The starting design is a 64-residue minibinder that lays a four-stranded sheet against helices and loops of a CBS domain protein from Rhodospirillales. All structures and outcomes here are computed, not measured.

Target: MRVAEIMTRDVHFLSPDASVQQAARLMAELDVGALPVGEAADLRGILTDRDVLIRVVAQGRDPATTPVAAVMSSDVLTCTGEEPVEAVLLRMESRQVRRVPVLEEGRVVGMLGARAILAVAGKAAADDGGPGGRGPLR

Starting design: DEEEAREILRNGPNFVFSIKLSEDEVEILFLSRYGGYFYIILAREDIRRRELRILAWRRIPLPQ

Folding the sequences together gives this model.
């Protein structure tokens, strides 16, 4: 199973100049814990709900006046659409991240997140489990 | 093997994804390193009965 087969293609970006409050509202509206920062052709970073908790709330900063660029992570784990999902899951576990931008020729073309991963994991496990897929503990 | 998957669940995995399927059911992906492998374990939890059912699992060798 390849990333491109299951990734979310409708990607919403944060502006680096948006406030953390605006970012948190968008996360709530979309029901996601992380959003990429920048634009499809220019990925600048990623901001997570944990970043907001640790880097803004815990530091006593005002979310309404703190820009996303000031607290985002610029070292973004990314993947490509042709990668096996399992290889990306290993890197996500290693880096403790839950959403990964998918790049094609330097451009963000999708996001790999929890719902897509869960759908694929069940499908991939059935395909690997032998004839007709196998139940638990195999 | 089956005993390894059960042991991983008893000891808590390194990383978990979950999604609520209904008011009473959660689908969970457990990710863990065990015995030189990376395990990917799909389960469903019945919240009311507090029952966890492994639906499928696989493993891949860990790099070095």
């Amino acid at each position: 199973m390849r990333v491109a087969e299951i990734m979310t293609r409708d990607v919403h970006f944060l502006s680096p100049d948006a406030s953390v409050q605006q970012a948190a509202r968008l996360m709530a509206e979309l029901d996601v814990g992380a959003l990429p920062v920048g634009e499809a052709a220019d990925l600048r970073g990623i901001l997570t709900d944990r970043d907001v908790l640790i880097r803004v709330v815990a530091q006593g900063r005002d979310p309404a006046t703190t820009p996303v660029a000031a607290v985002m992570s610029s070292d973004v784990l990314t993947c490509t659409g042709e990668e096996p999902v399992e290889a990306v899951l290993l890197r996500m576990e290693s880096r403790q991240v839950r959403r990964v931008p998918v790049l094609e020729e330097g451009r963000v073309v999708g996001m790999l997140g929890a719902r897509a991963i869960l759908a694929v994991a069940g499908k991939a496990a059935a395909d690997d489990g032998g004839p007709g897929g196998r139940g638990p503990l195999r | 093997d089956e005993e390894e998957a059960r042991e991983i669940l008893r000891n808590g995995p390194n990383f978990v994804f979950s999604i609520k399927l209904s008011e009473d059911e959660v689908e969970i992906l457990f990710l863990s390193r065990y015995g030189g492998y990376f395990y990917i374990i799909l389960a469903r939890e019945d919240i009311r009965r507090r029952e966890l059912r492994i639906l499928a699992w696989r493993r891949i060798p860990l790099p070095q």

Binder residues F17, L29, L31, F38 and I40 gather around target L89, while F15 and V16 sit by the target's Q96–R98 loop. Binder R33 and R58 form salt bridges with target E93 and E86, respectively. Throughout, residues numbered above 64 are the target's. Each mutant is built on the best design so far, called the template, and compared with it.

## Mutant 1: E2F + F15D

E2 has no steady target contact, whereas F15 nestles among target M92, E93, Q96, V97 and R98. Were the binder to take on both changes, the predicted result would be a large loss of binding. D15 gains a hydrogen bond to Q96 and a salt bridge with R98, but these probably cannot replace the ring's broad packing.

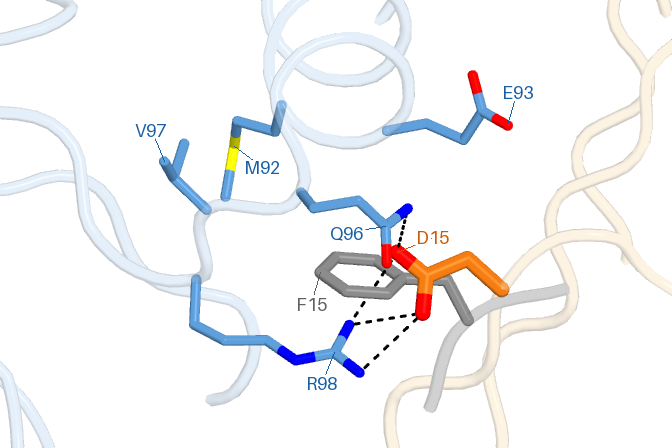
F15D beside target M92, E93 and Q96–R98, with the old side chain gray, the new one orange and target residues blue. The close-ups each come from a single predicted structure, whose polar contacts are dashed; a bond that most other predictions lack is treated as absent in the text.

## Mutant 2: I40V + A56L

I40 rests against target E86 and L89; A56 grazes A125, G135 and P136. The binder with these changes is a weaker predicted hit than the template. L56 now meets A125, but V40 loses E86 and hardly reaches L89. Shortening residue 40 may cost more than enlarging residue 56 returns.

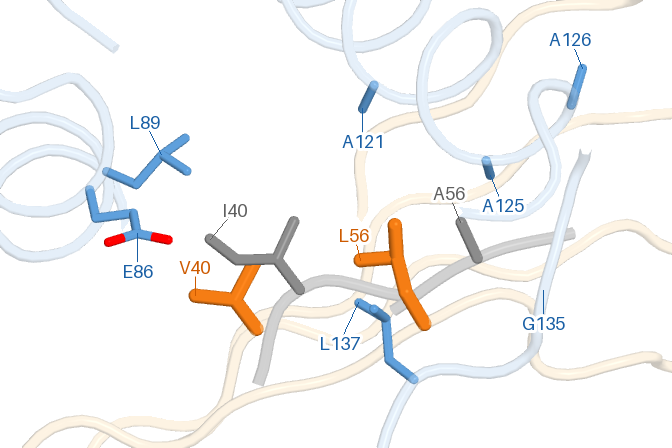
I40V and A56L with target residues including E86, L89 and A125.

## Mutant 3: V16W + I19F

V16 makes a backbone hydrogen bond to target R98, and I19 lies against R115 and L118. In the model, V16W + I19F makes for a worse binder. Both positions keep their contacts, but binder L29 loses target L89. The added bulk may disturb how the sheet sits.

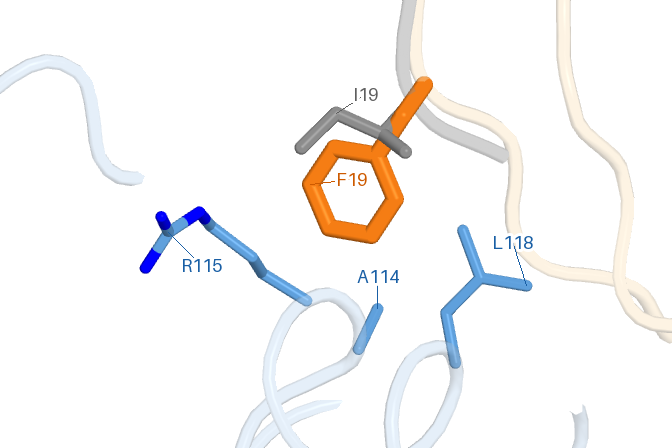
I19F beside target A114, R115 and L118.

## Mutant 4: F15V + I19Y

F15 spans the target patch from M92 to R98, while I19 contacts R115 and L118. For the modelled complex, this pair is strongly affinity-reducing. Y19 keeps the same partners, but V15 retains only E93. Lost packing at position 15 is a likely cause, though Y19 may contribute.

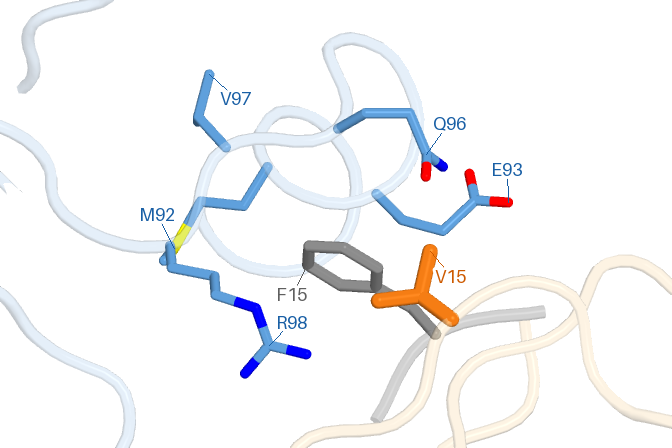
F15V beside target M92, E93 and Q96–R98.

## Mutant 5: E2P + V16L

E2 makes no lasting contact, and V16 hydrogen-bonds to target R98. E2P + V16L is predicted to leave complex formation essentially unaffected. P2 finds no partner, and L16 keeps the bond, which needs only its backbone. The template stays.

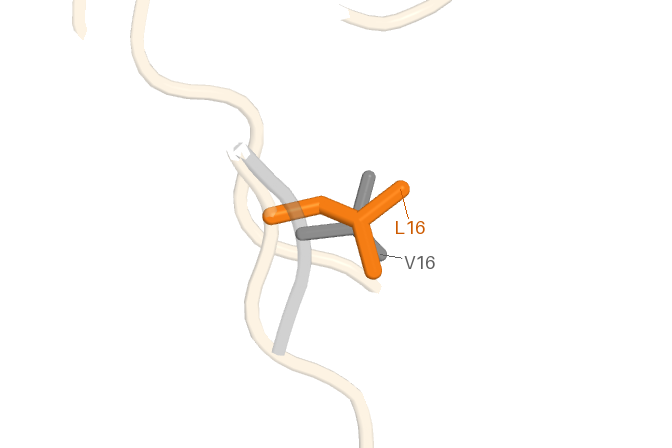
V16L, with no target residue close enough to draw.

## Mutant 6: E27V + F38Y + A56R

E27 brushes target L118, F38 presses against L89, L90 and E93, and A56 skims A125, G135 and P136. My read of the prediction: probably a large loss in affinity. No reliable bound arrangement emerges, so contacts cannot identify the cause. A hydroxyl near leucines or a long charged side chain at position 56 could each be costly.

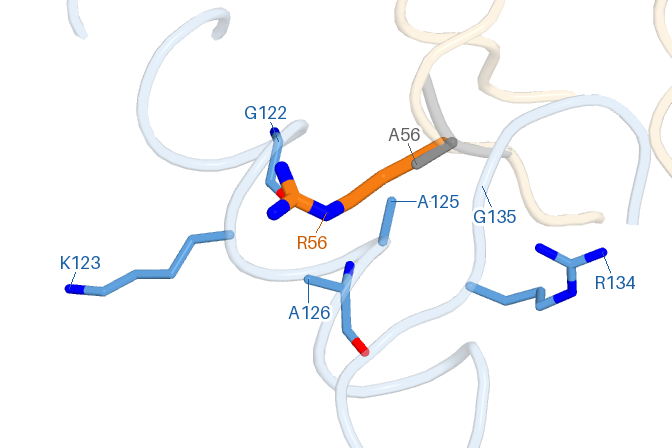
A56R laid onto the template's pose, near target G122, K123, A125, A126, R134 and G135.

## Mutant 7: F15Y + I54M

F15 occupies the target's M92–R98 patch; I54 has no steady partner. Were the binder to adopt both changes, predicted binding would be about the same. Y15 still packs against E93, Q96 and R98 and hydrogen-bonds to the V97 backbone, while M54 just reaches G133. Keeping an aromatic ring seems to preserve enough packing. Neither change is carried forward.

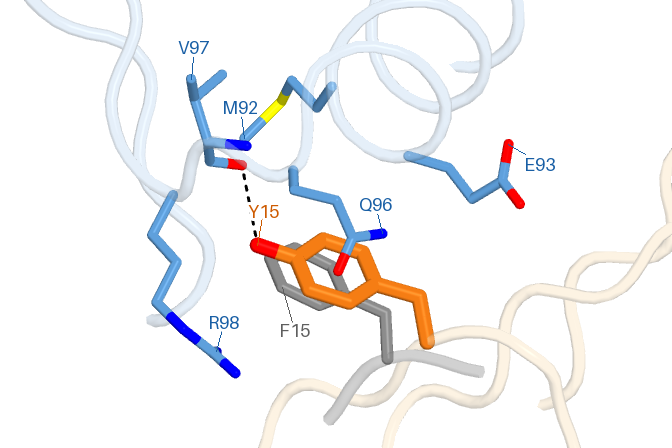
F15Y beside target M92, E93 and Q96–R98.

## Mutant 8: I19L + I54F

I19 touches target R115 and L118, while I54 lacks a regular contact. This binder is a comparable hit to the template in the prediction. L19 keeps both partners, as suits a conservative swap, and F54 finds none. Binder L55 gains contact with target A125, without evident benefit, and the template stays.

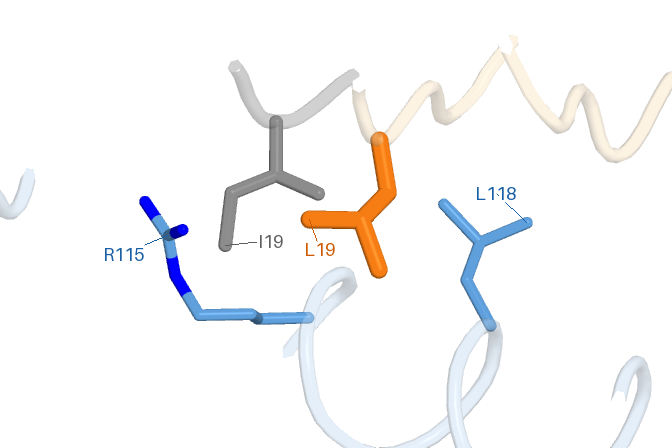
I19L beside target R115 and L118.

## Mutant 9: F15W + L29E

F15 covers the target's M92–R98 patch, and L29 bridges L89 and L118. Together, the changes make for a far worse predicted binder. W15 keeps the packing and adds a hydrogen bond to Q96, but E29 loses both leucines. The binder shifts, rearranging contacts at F17, I19 and I40. A charge facing hydrophobic surface is the likelier culprit, although tryptophan's bulk may matter too.

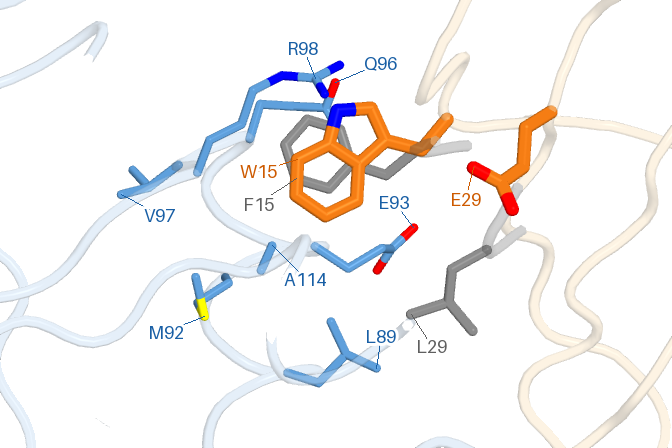
F15W and L29E with target residues including L89, M92, Q96 and R98.

## Mutant 10: F17M + L31F + A56V

F17 contacts target L89, M92, R98 and A114; L31 meets L89 and E93; A56 lightly touches A125, G135 and P136. In the computed complex, this combination is affinity-reducing. M17 keeps only M92 and A114, F31 retains its partners, and V56 rests on A125. Binder L29 and I40 both lose target L89, perhaps because the larger F31 holds them away.

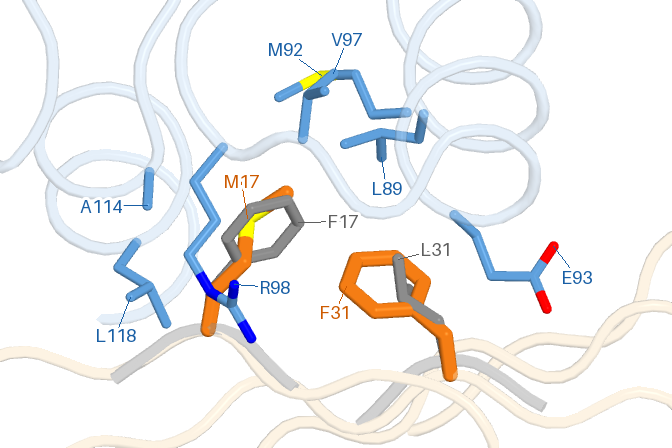
F17M and L31F near target L89, M92, E93 and A114, with the old binder laid onto the new pose.

## Mutant 11: V16T + L42Y

V16 bonds through its backbone to target R98, and L42 touches only A121. The model suggests that V16T + L42Y favors complex formation. T16 keeps the bond, while Y42 stretches across L118, A121, G122 and A125. Binder E27 also replaces L29 against L118. Small alanines and glycine leave a flat helix face suited to a ring, so Y42 plausibly drives the gain, though it is not tested alone. This mutant becomes the template.

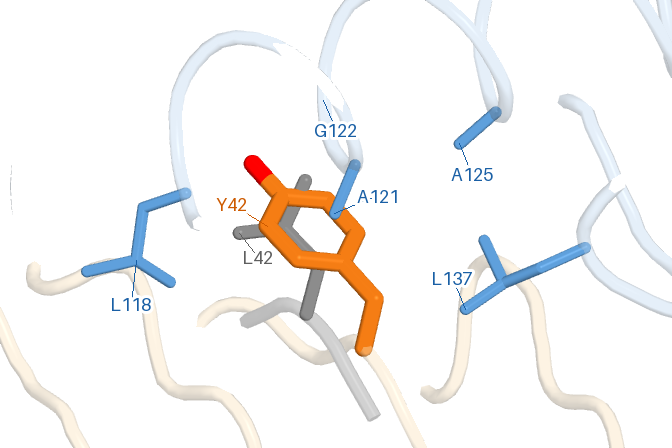
L42Y beside target L118, A121, G122, A125 and L137.

## Mutant 12: F17M + L31K

In the new template, F17 touches target L89, M92, R98, A114, I117 and L118, while L31 meets L89 and E93. My read: probably a steep drop in predicted affinity. The model cannot place this binder with confidence. Lysine might pair with E93, but burying its charge beside L89 is likely expensive.

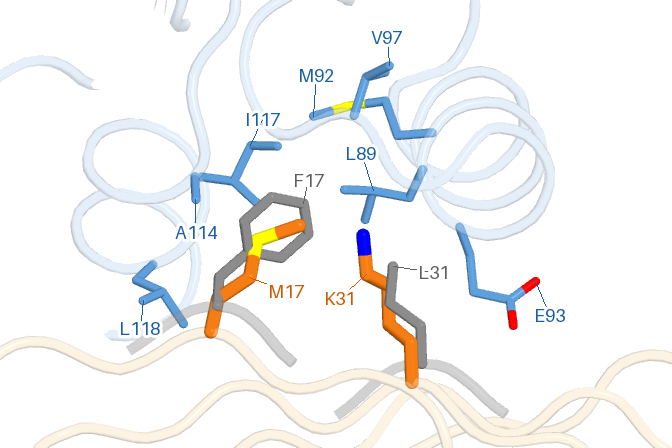
F17M and L31K with target residues including L89, M92, E93 and I117.

## Mutant 13: L31K + W57F

L31 sits against target L89 and E93. W57 lies on G135 and P136 and shares backbone hydrogen bonds with G135 and L137. Were the binder to take on this pair, a large loss of binding would be expected. Again there is no dependable pose. L31K is common to this mutant and the previous one, which strengthens the suspicion without isolating it.

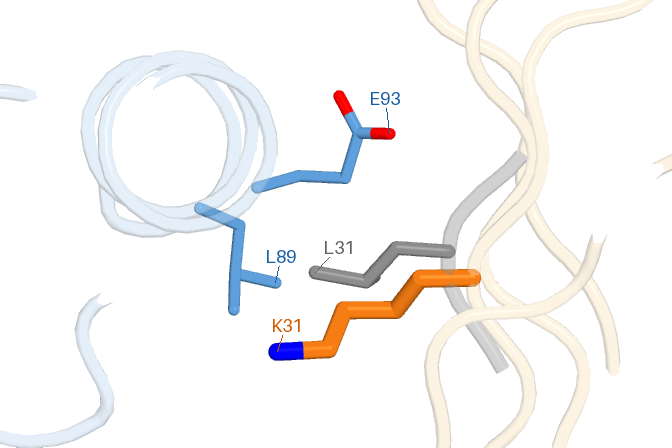
L31K beside target L89 and E93.

## Mutant 14: I28Y + R33D

I28 grazes target L118, while R33 forms a salt bridge with E93 and a hydrogen bond to S94. The resulting binder is a weaker predicted hit than the template. Y28 still only grazes L118, but D33 puts a negative charge near E93. Turning attraction into repulsion probably explains the decline.

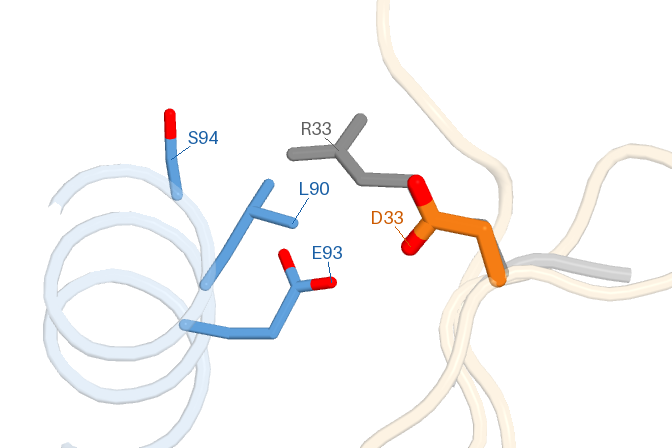
R33D beside target L90, E93 and S94.

## Mutant 15: F17L + R58K

F17 sits among target L89, M92, R98, A114, I117 and L118; R58 pairs with E86 and touches L137. Against the target, F17L + R58K makes for a better predicted binder. L17 keeps M92, R98, A114 and I117, and K58 preserves the salt bridge. Leucine may fit more comfortably, but the reduced contacts do not explain the gain. Both changes enter the template.

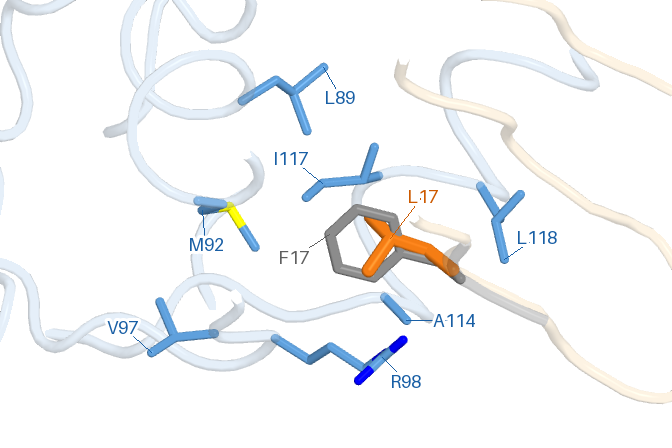
F17L among target L89, M92, V97, R98, A114, I117 and L118.

## Mutant 16: E2V + N14Y + E27A

In this template, E2 brushes target R134, N14 has no steady contact, and E27 lies against L118. For the modelled complex, the combination is affinity-enhancing. V2 and Y14 have no regular partners, A27 scarcely reaches L118, and binder K58 loses its packing on E86 while keeping the salt bridge. The contacts offer no clear explanation, though removing a charge beside L118 may help. All three changes are kept.

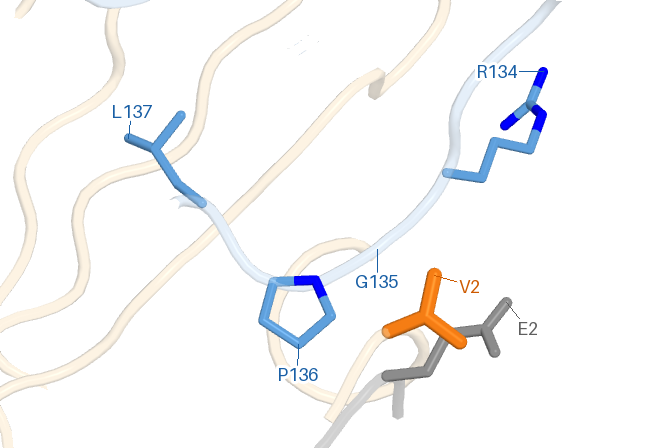
E2V with target R134, G135, P136 and L137.

## The resulting design

The best design carries E2V + N14Y + V16T + F17L + E27A + L42Y + R58K and is predicted to bind far better than the starting one.

Final design: DVEEAREILRNGPYFTLSIKLSEDEVAILFLSRYGGYFYIIYAREDIRRRELRILAWKRIPLPQ

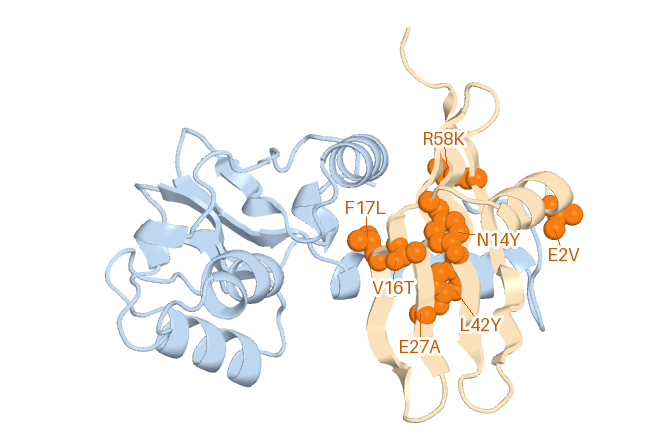
The final complex, with the target pale blue, the binder pale orange and side chains that differ from the start as orange spheres.

## What the target wants

The predictions favor a hydrophobic sheet face over target L89, supplied by binder L29, L31, F38 and I40. They favor phenylalanine or tyrosine at binder position 15, beside the target's Q96–R98 loop, and aliphatic residues nearby: leucine at 17 and isoleucine or leucine at 19. Position 16 bonds through its backbone and accepts valine, leucine or threonine. Tyrosine at 42 suits the flat helix face around target G122. Positive side chains at 33 and 58 complement target E93 and E86.

The predictions disfavor mutants with a charge at 29 or 31, an acid at 33, a small residue at 15, an aromatic ring at 19 or 31, or a shorter side chain at 40. Because every mutant combines changes, each of these preferences remains an inference.